The nanobody covered a patch of strands, helices and loops on a RecA family profile 1 domain-containing protein from flowering plants (Mesangiospermae). This surface offered strand backbone for hydrogen bonding and hydrophobic side chains, bordered by polar and charged groups. All structures and binding outcomes described here were computed, and none was measured.

Target sequence: MANKLISEMGLPTSIANIFAARNITTAKEALSLTEFELMELLDVGMARVTSAVAHISEIVSPPTQTALSLMEQRVQNEYMAGHLPTRLKGLDEALGGGIPFGVLTELVGPPGIGKTQFCLKLSLLASLPASYGGLDGRVIYIDAESKFSSRRMIEIGSKSFPEIFHVEGMAKEMAGRILVLRPTSLSEFTESLQQIKISLLQNHVKLLVIDSMAALVTGEYDQGPTRQHSLGWHISFIKSIAEFSRIPIVVTNQWRAGVKL

Starting nanobody: QVQLQESGGGLVQPGGSLRLSCAASGFTFSFYVMNWVRQAPGEGREWVSSILWLGNARYYADSVKGRFTIARDNVKNTLYLLMDSLKSDDTAVYYCARSTVLLVPEEDDFDSWGQGTQVTVSS

The predicted pose of the binder on its target:
Amino acid sequence: MANKLISEMGLPTSIANIFAARNITTAKEALSLTEFELMELLDVGMARVTSAVAHISEIVSPPTQTALSLMEQRVQNEYMAGHLPTRLKGLDEALGGGIPFGVLTELVGPPGIGKTQFCLKLSLLASLPASYGGLDGRVIYIDAESKFSSRRMIEIGSKSFPEIFHVEGMAKEMAGRILVLRPTSLSEFTESLQQIKISLLQNHVKLLVIDSMAALVTGEYDQGPTRQHSLGWHISFIKSIAEFSRIPIVVTNQWRAGVKL
Amino acid sequence: QVQLQESGGGLVQPGGSLRLSCAASGFTFSFYVMNWVRQAPGEGREWVSSILWLGNARYYADSVKGRFTIARDNVKNTLYLLMDSLKSDDTAVYYCARSTVLLVPEEDDFDSWGQGTQVTVSS
């Protein structure tokens, strides 16, 4: 099955031709590359790479790691209806169930209105065990505002989920599920996120938070088409990660004007 | 109970090499960012390097880039620091530390520490 010819799998002709031109003729050879390597090789967007890999994997997949990952995602989607509930009833109704999976969601507002507190609460909700209504997942938190603290997250958790946080060791366990990155530039942000992208499925990451995009772009570019192109590329990159991983990605921003999300 | 135990320190001449190891137990090693932090005599603690869960994202302080390599073995629950082209300025106690912060970690971001291993670089 792993030696099945790519030409027999019904892939788009453009993709099949590129594989043939690179002497990649079997499913085994194609799947030996990561999706990022395939994106560079095929010169197509991540959505097309993900679709092609899923197609090939479904036809030829050994029953182990890939099948388990797909079953896990299906169970999560069915249980959560494709959303991360915020436990704010009005907001969840307006969003059709909560923060949607596979989509970039932007939180916009002036400084000090509670965007960071909301992101910390979402991070807790994604990391809670399923028995307590969570996603039993890990969280990646991009703290460009330098406002994340484990102490503050535990305080919010103790107030919002007291029965869980009073269990011995649970606060430490929950805090350990959240990876924090503090990039100081757009290039450091991009490099870090590219390196982490491969880990999203293997480490059961269920939420990515970016607090904030405004902090990353301040002073990086002052004007002109170059600034818009750079921001457009970064937003497209973040959207492709949401589609690839099928997790919610939440970005905070202070102003709506001038930023195309 | 979280335990981190460093080894591999010693005396080495300038330009020499050492490999430090840190044996971890009492927690799920692959769930954490692992770090090396050093403290020169009379100085504060200085972050040296960090490595993500699978070992594919590695970060270094500017003072050690190109000379030091961080690595981890999640099967053996062991963190490594490969130190090449050592200088007298690298003389310090080297600590293994656990965190959930990968970039620009501050001292209170490390929730567990080893006992340290001495590295001395002298002519």

Numbering runs sequentially along each chain rather than following an antibody scheme. Every residue cited from 138 upward belongs to the target, and all lower numbers to the binder. Each round was compared with the reference, the best design up to that point.

## Round 1: positions 53 and 102

The mutations were W to M at position 53 in CDR2 and L to G at position 102 in CDR3. W53 had rested against target R138, L179, N203 and V205, while L102 touched L181 and made a backbone hydrogen bond with V180.

Predicted affinity increased greatly, and this variant became the reference. In a shifted pose, M53 contacted L179 and Q195, and G102 paired its backbone with both V180 and R182. Binder T28 and S30 gained hydrogen bonds to R138 and N203, respectively, although CDR2 lost some contacts. Glycine's flexibility may have helped CDR3 follow the target strand, but neither mutation was tested alone.

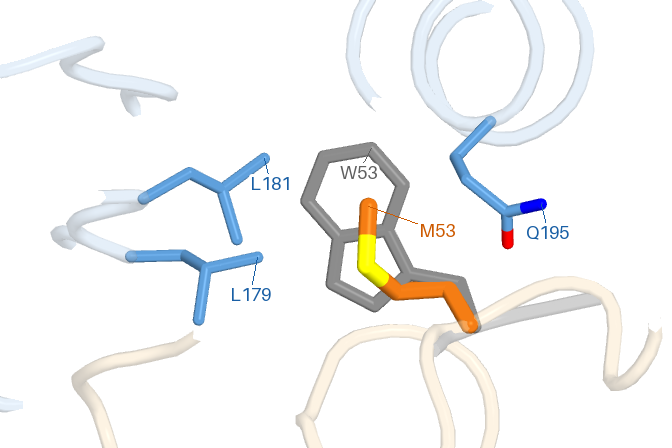
W to M at position 53 near target L179, L181 and Q195, with the old binder laid onto the new pose, the old side chain gray, the new one orange and target residues blue. The close-ups each come from a single predicted structure, whose polar contacts are dashed; the discussion ignores those that don't recur across predictions.

## Round 2: positions 52 and 103

L to I at position 52 was paired with L to F at position 103. L52 had touched target Q195, and L103 lay against R182, P183 and E188.

The variant was predicted to bind far worse, so both leucines stayed. It could not be placed reliably on the target, leaving its contacts unknown. Both replacements were hydrophobic, which suggests that shape mattered at one or both sites.

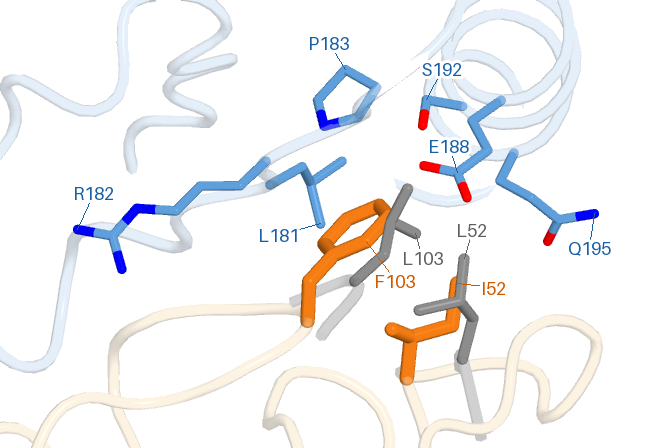
L to F at position 103 and L to I at position 52, with target R182, P183, E188 and Q195.

## Round 3: positions 53 and 100

This round combined M to D at position 53 with T to V at position 100. M53 had contacted target L179 and Q195, and T100 shared a backbone hydrogen bond with V180.

The variant outperformed the reference in silico and replaced it. The pose moved again, with D53 forming a salt bridge to R138 and hydrogen bonds to S199 and N203. V100 kept the backbone bond and added contact with I178. In CDR1, T28 let go of R138, the F31 backbone bonded to it, and Y32 reached G176. A carboxylate plausibly suited its arginine and polar neighbours, while exchanging threonine's hydroxyl for a methyl suited I178. Their contributions could not be separated.

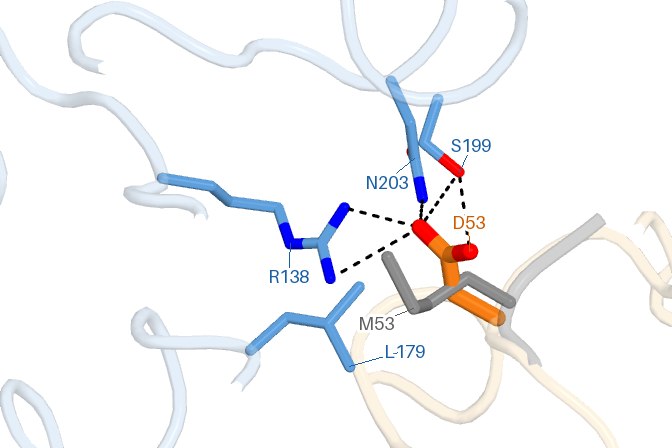
M to D at position 53 among target R138, L179, S199 and N203, with the old binder laid onto the new pose.

## Round 4: positions 31 and 52

F to L at position 31 came with L to M at position 52. F31 had leaned on target R138, N203 and H204, and L52 now sat against L181.

The modelled interface deteriorated sharply, and neither mutation was kept. No dependable pose emerged. Leucine may have covered less surface than the ring, or methionine may have been too flexible.

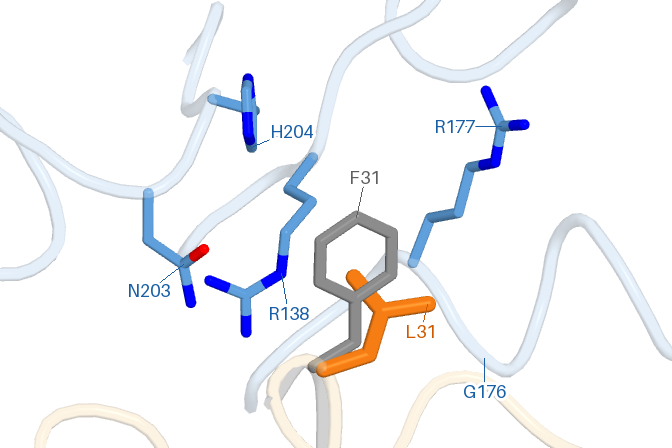
F to L at position 31, overlaid on the reference pose beside target R138, N203 and H204.

## Round 5: positions 31 and 100

The mutations were F to D at position 31 and V to G at position 100. They replaced the ring beside target R138 and the side chain touching I178.

Together they were predicted to weaken binding severely, and the reference stood. With the placement uncertain, there was no evidence of a new salt bridge to R138. Losing nonpolar surface from two loops was a plausible cause.

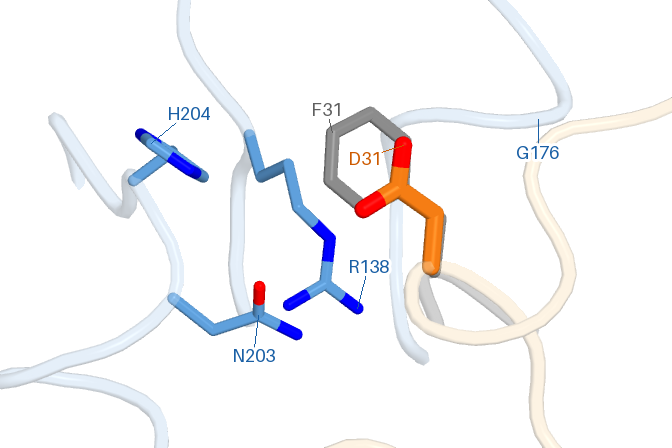
F to D at position 31, overlaid on the reference pose near target R138, G176, N203 and H204.

## Round 6: positions 52 and 103

L to F at position 52 accompanied L to Q at position 103. Both leucines had touched target L181, and L103 also contacted P183 and R182, pairing with the latter's backbone.

Predicted affinity decreased steeply, and the pair was dropped. The new contacts were unresolved, but a ring could have crowded CDR2, and a polar amide could have matched L181 and P183 poorly.

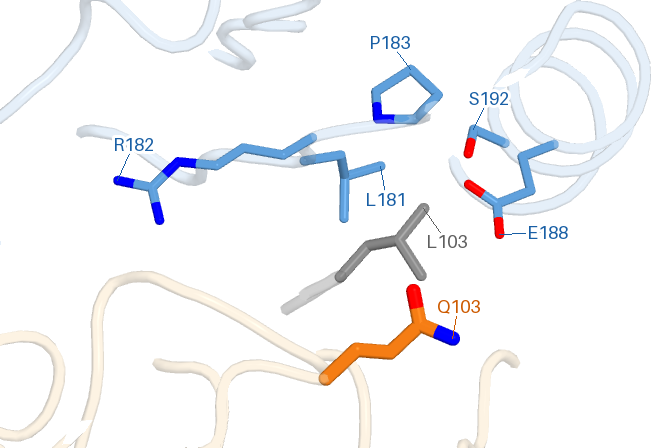
L to Q at position 103, overlaid on the reference pose with target L181, R182 and P183.

## Round 7: positions 32 and 98

Y to L at position 32 was combined with R to Y at position 98. Y32 had rested on target G176, and R98 lay near the similarly charged K172.

This variant underperformed badly in silico, lacked a credible pose and was set aside. Any relief of charge repulsion was apparently outweighed, perhaps by losing the Y32 ring or disturbing the base of CDR3.

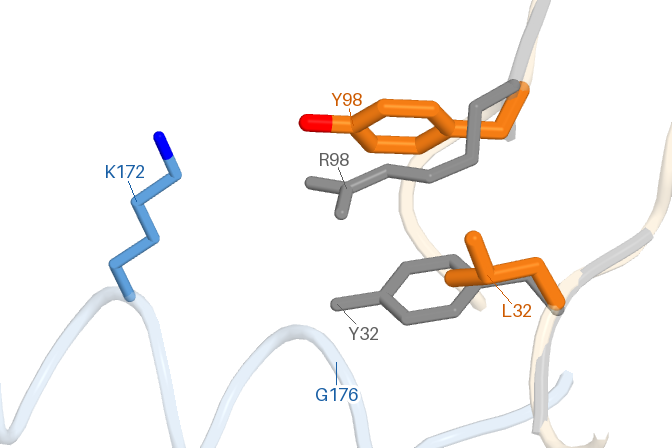
Y to L at position 32 and R to Y at position 98, overlaid on the reference pose with target K172 and G176.

## Round 8: positions 54 and 103

Next came L to N at position 54 and L to Y at position 103. L54 had contacted target I198 and N203, while L103 covered L181 through P183.

Binding was predicted to be much weaker, leaving the reference unchanged. No trustworthy arrangement was found. Asparagine might have given up hydrophobic contact with I198, and tyrosine might have been too large.

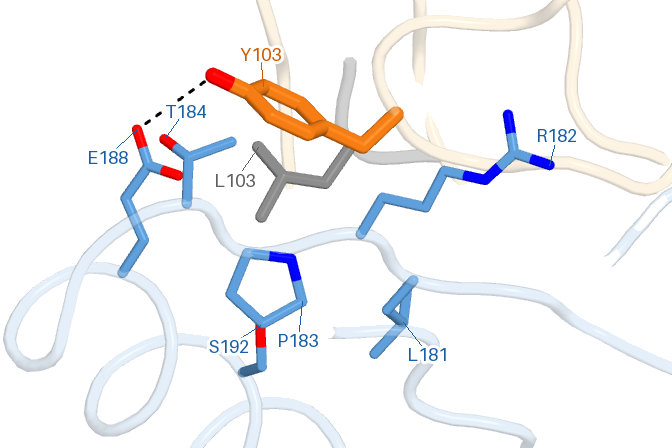
L to Y at position 103, with target L181, R182, P183 and E188.

## Round 9: positions 53 and 103

D to N at position 53 was made alongside L to V at position 103. D53 had held the salt bridge to target R138, and L103 reached L181, R182 and P183.

Although conservative, the mutations greatly decreased predicted affinity and were discarded. The pose was indeterminate. Asparagine lacks the charge for a salt bridge and valine has less reach than leucine, so either could have been responsible.

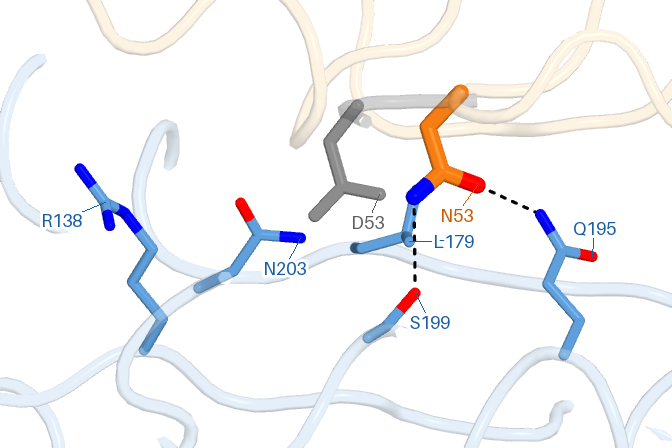
D to N at position 53, with target R138, S199 and N203.

## Round 10: positions 54 and 101

The pair was L to D at position 54 and V to I at position 101. L54 had lain against target I198 and N203, and V101 against V180 and R182.

The reference held, as the variant was predicted to bind much worse. Its position on the target was unclear. A charge beside both I198 and the binder's own D53 may have been costly, and the effect of isoleucine alone remained unknown.

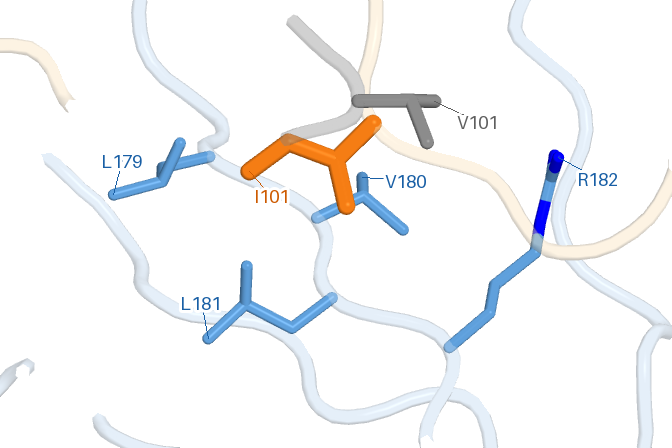
V to I at position 101, overlaid on the reference pose along target L179 through R182.

## Round 11: positions 100 and 101

V to G at position 100 was joined by V to G at position 101. Between them, the valines had contacted target I178, V180 and R182.

The modelled interface deteriorated greatly, with no reliable geometry, and both valines were retained. Three consecutive glycines, counting G102, probably stripped away packing and left CDR3 too mobile to pair with the strand.

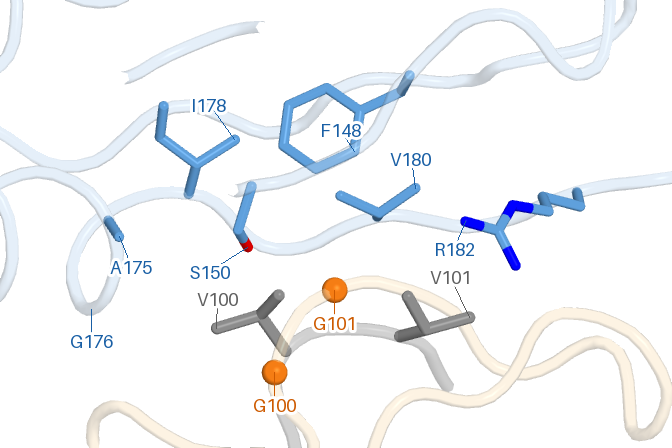
V to G at positions 100 and 101, overlaid on the reference pose with target I178, V180 and R182.

## Round 12: positions 53 and 103

This round introduced D to W at position 53 and L to W at position 103. D53 had engaged target R138, S199 and N203, and L103 sat over L181 through P183.

A large decrease in predicted affinity ruled the variant out, and its contacts could not be assigned. The starting design had accommodated W53, so the lost salt bridge or crowding at position 103 seemed likelier causes than bulk at position 53 alone.

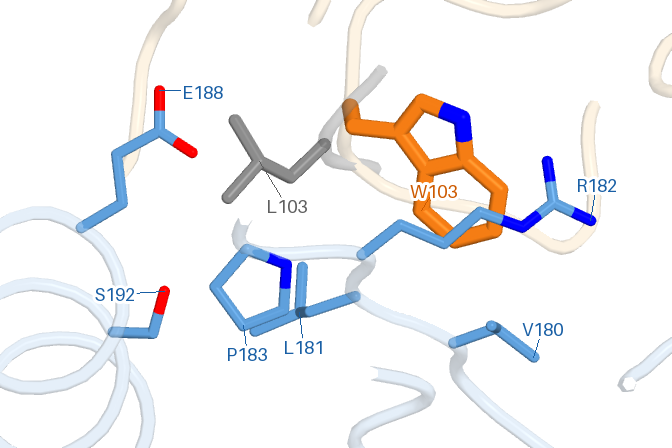
L to W at position 103, with target L181, R182, P183 and E188.

## Round 13: positions 31 and 102

F to K at position 31 was coupled with G to F at position 102. F31 had touched target R138, N203 and H204, while G102 bonded to the V180 backbone.

The variant fell far short of the reference in silico and was not adopted. Without a settled pose, the reasons were speculative: lysine may have repelled R138, and phenylalanine may have restricted CDR3.

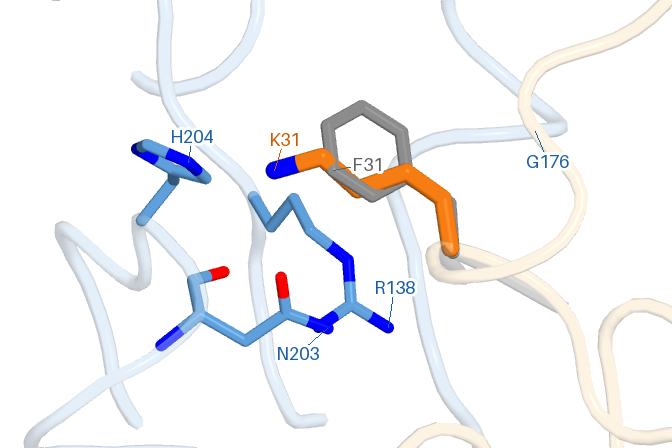
F to K at position 31, overlaid on the reference pose near target R138, N203 and H204.

## Round 14: positions 31 and 100

The mutations were F to L at position 31 and V to I at position 100. F31 had covered target R138, N203 and H204, and V100 met I178.

They were predicted to weaken binding substantially and were not carried forward. No clear binding mode emerged. The leucine shared with round 4 cast suspicion on losing the ring, though a second mutation was present each time.

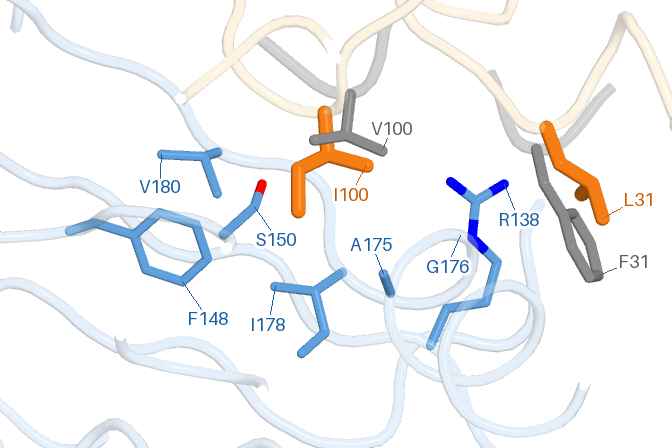
V to I at position 100 and F to L at position 31, with target R138, I178 and V180.

## Round 15: positions 53 and 54

D to T at position 53 went with L to M at position 54. D53 had bonded to target R138, S199 and N203, and L54 touched I198 and N203.

Predicted binding was far worse, so the reference remained. The complex was too uncertain to interpret, but threonine's inability to form a salt bridge offered one explanation.

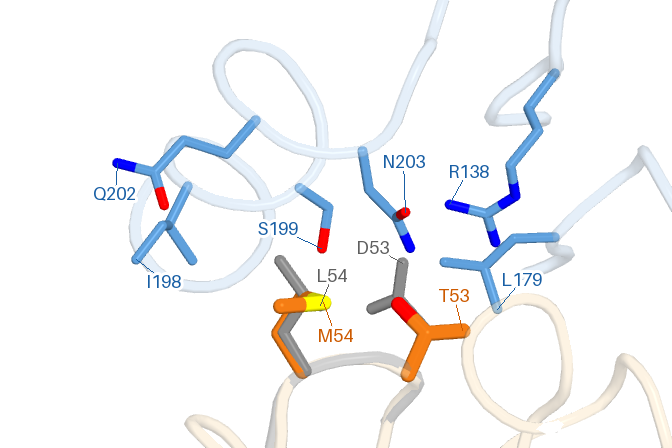
L to M at position 54 and D to T at position 53, overlaid on the reference pose with target R138, I198, S199 and N203.

## Round 16: positions 54 and 106

L to I at position 54 was tried with E to W at position 106. L54 had rested on target I198 and N203, whereas E106 only grazed R182.

The variant underperformed heavily in silico, could not be positioned with confidence and was rejected. The earlier contacts did not readily explain so large a loss.

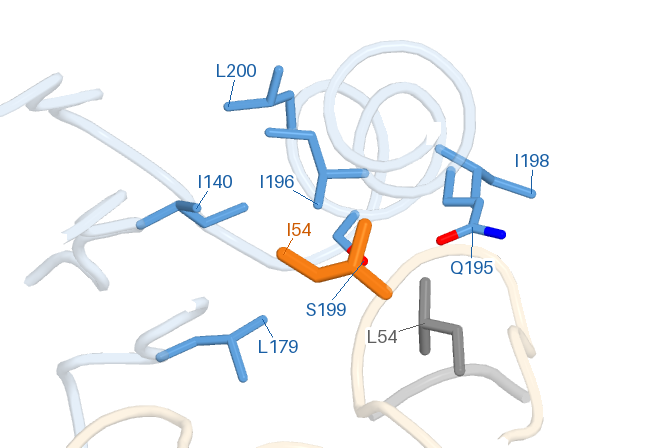
L to I at position 54, overlaid on the reference pose with target Q195, I198 and S199.

## The best design and what the predictions favor

The round 3 design ranked highest, carrying D53, V100 and G102 in place of the starting residues. It was predicted to bind far better than the start, although its interface was modelled with only moderate confidence.

Final nanobody: QVQLQESGGGLVQPGGSLRLSCAASGFTFSFYVMNWVRQAPGEGREWVSSILDLGNARYYADSVKGRFTIARDNVKNTLYLLMDSLKSDDTAVYYCARSVVGLVPEEDDFDSWGQGTQVTVSS

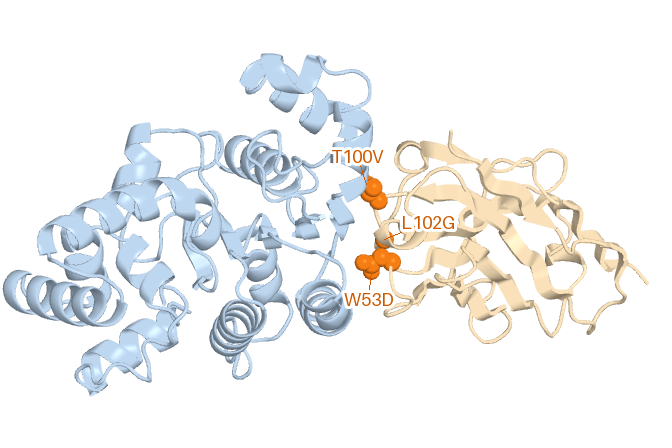
The whole final complex, with the target pale blue, the binder pale orange and side chains that differ from the start as orange spheres.

Because mutations came in pairs, the preferences at single positions are inferences. The predictions favored a CDR3 that paired its backbone with target V180 and R182, using compact valines at positions 100 and 101, glycine at 102 and leucine at 103. Binder D109 added a salt bridge to R182 but was never varied. In the other loops, they favored an acidic side chain at 53 facing target R138, S199 and N203, leucines at 52 and 54 against L181 and I198, and an aromatic ring at 31.

On this evidence, a design should avoid removing the charge at 53 or the ring at 31, filling CDR3 with glycines, and putting aromatic, polar or shorter side chains at 103. Even swaps between similar hydrophobic residues fared poorly, so the predictions favored closely matched shapes around the backbone pairing and salt bridges.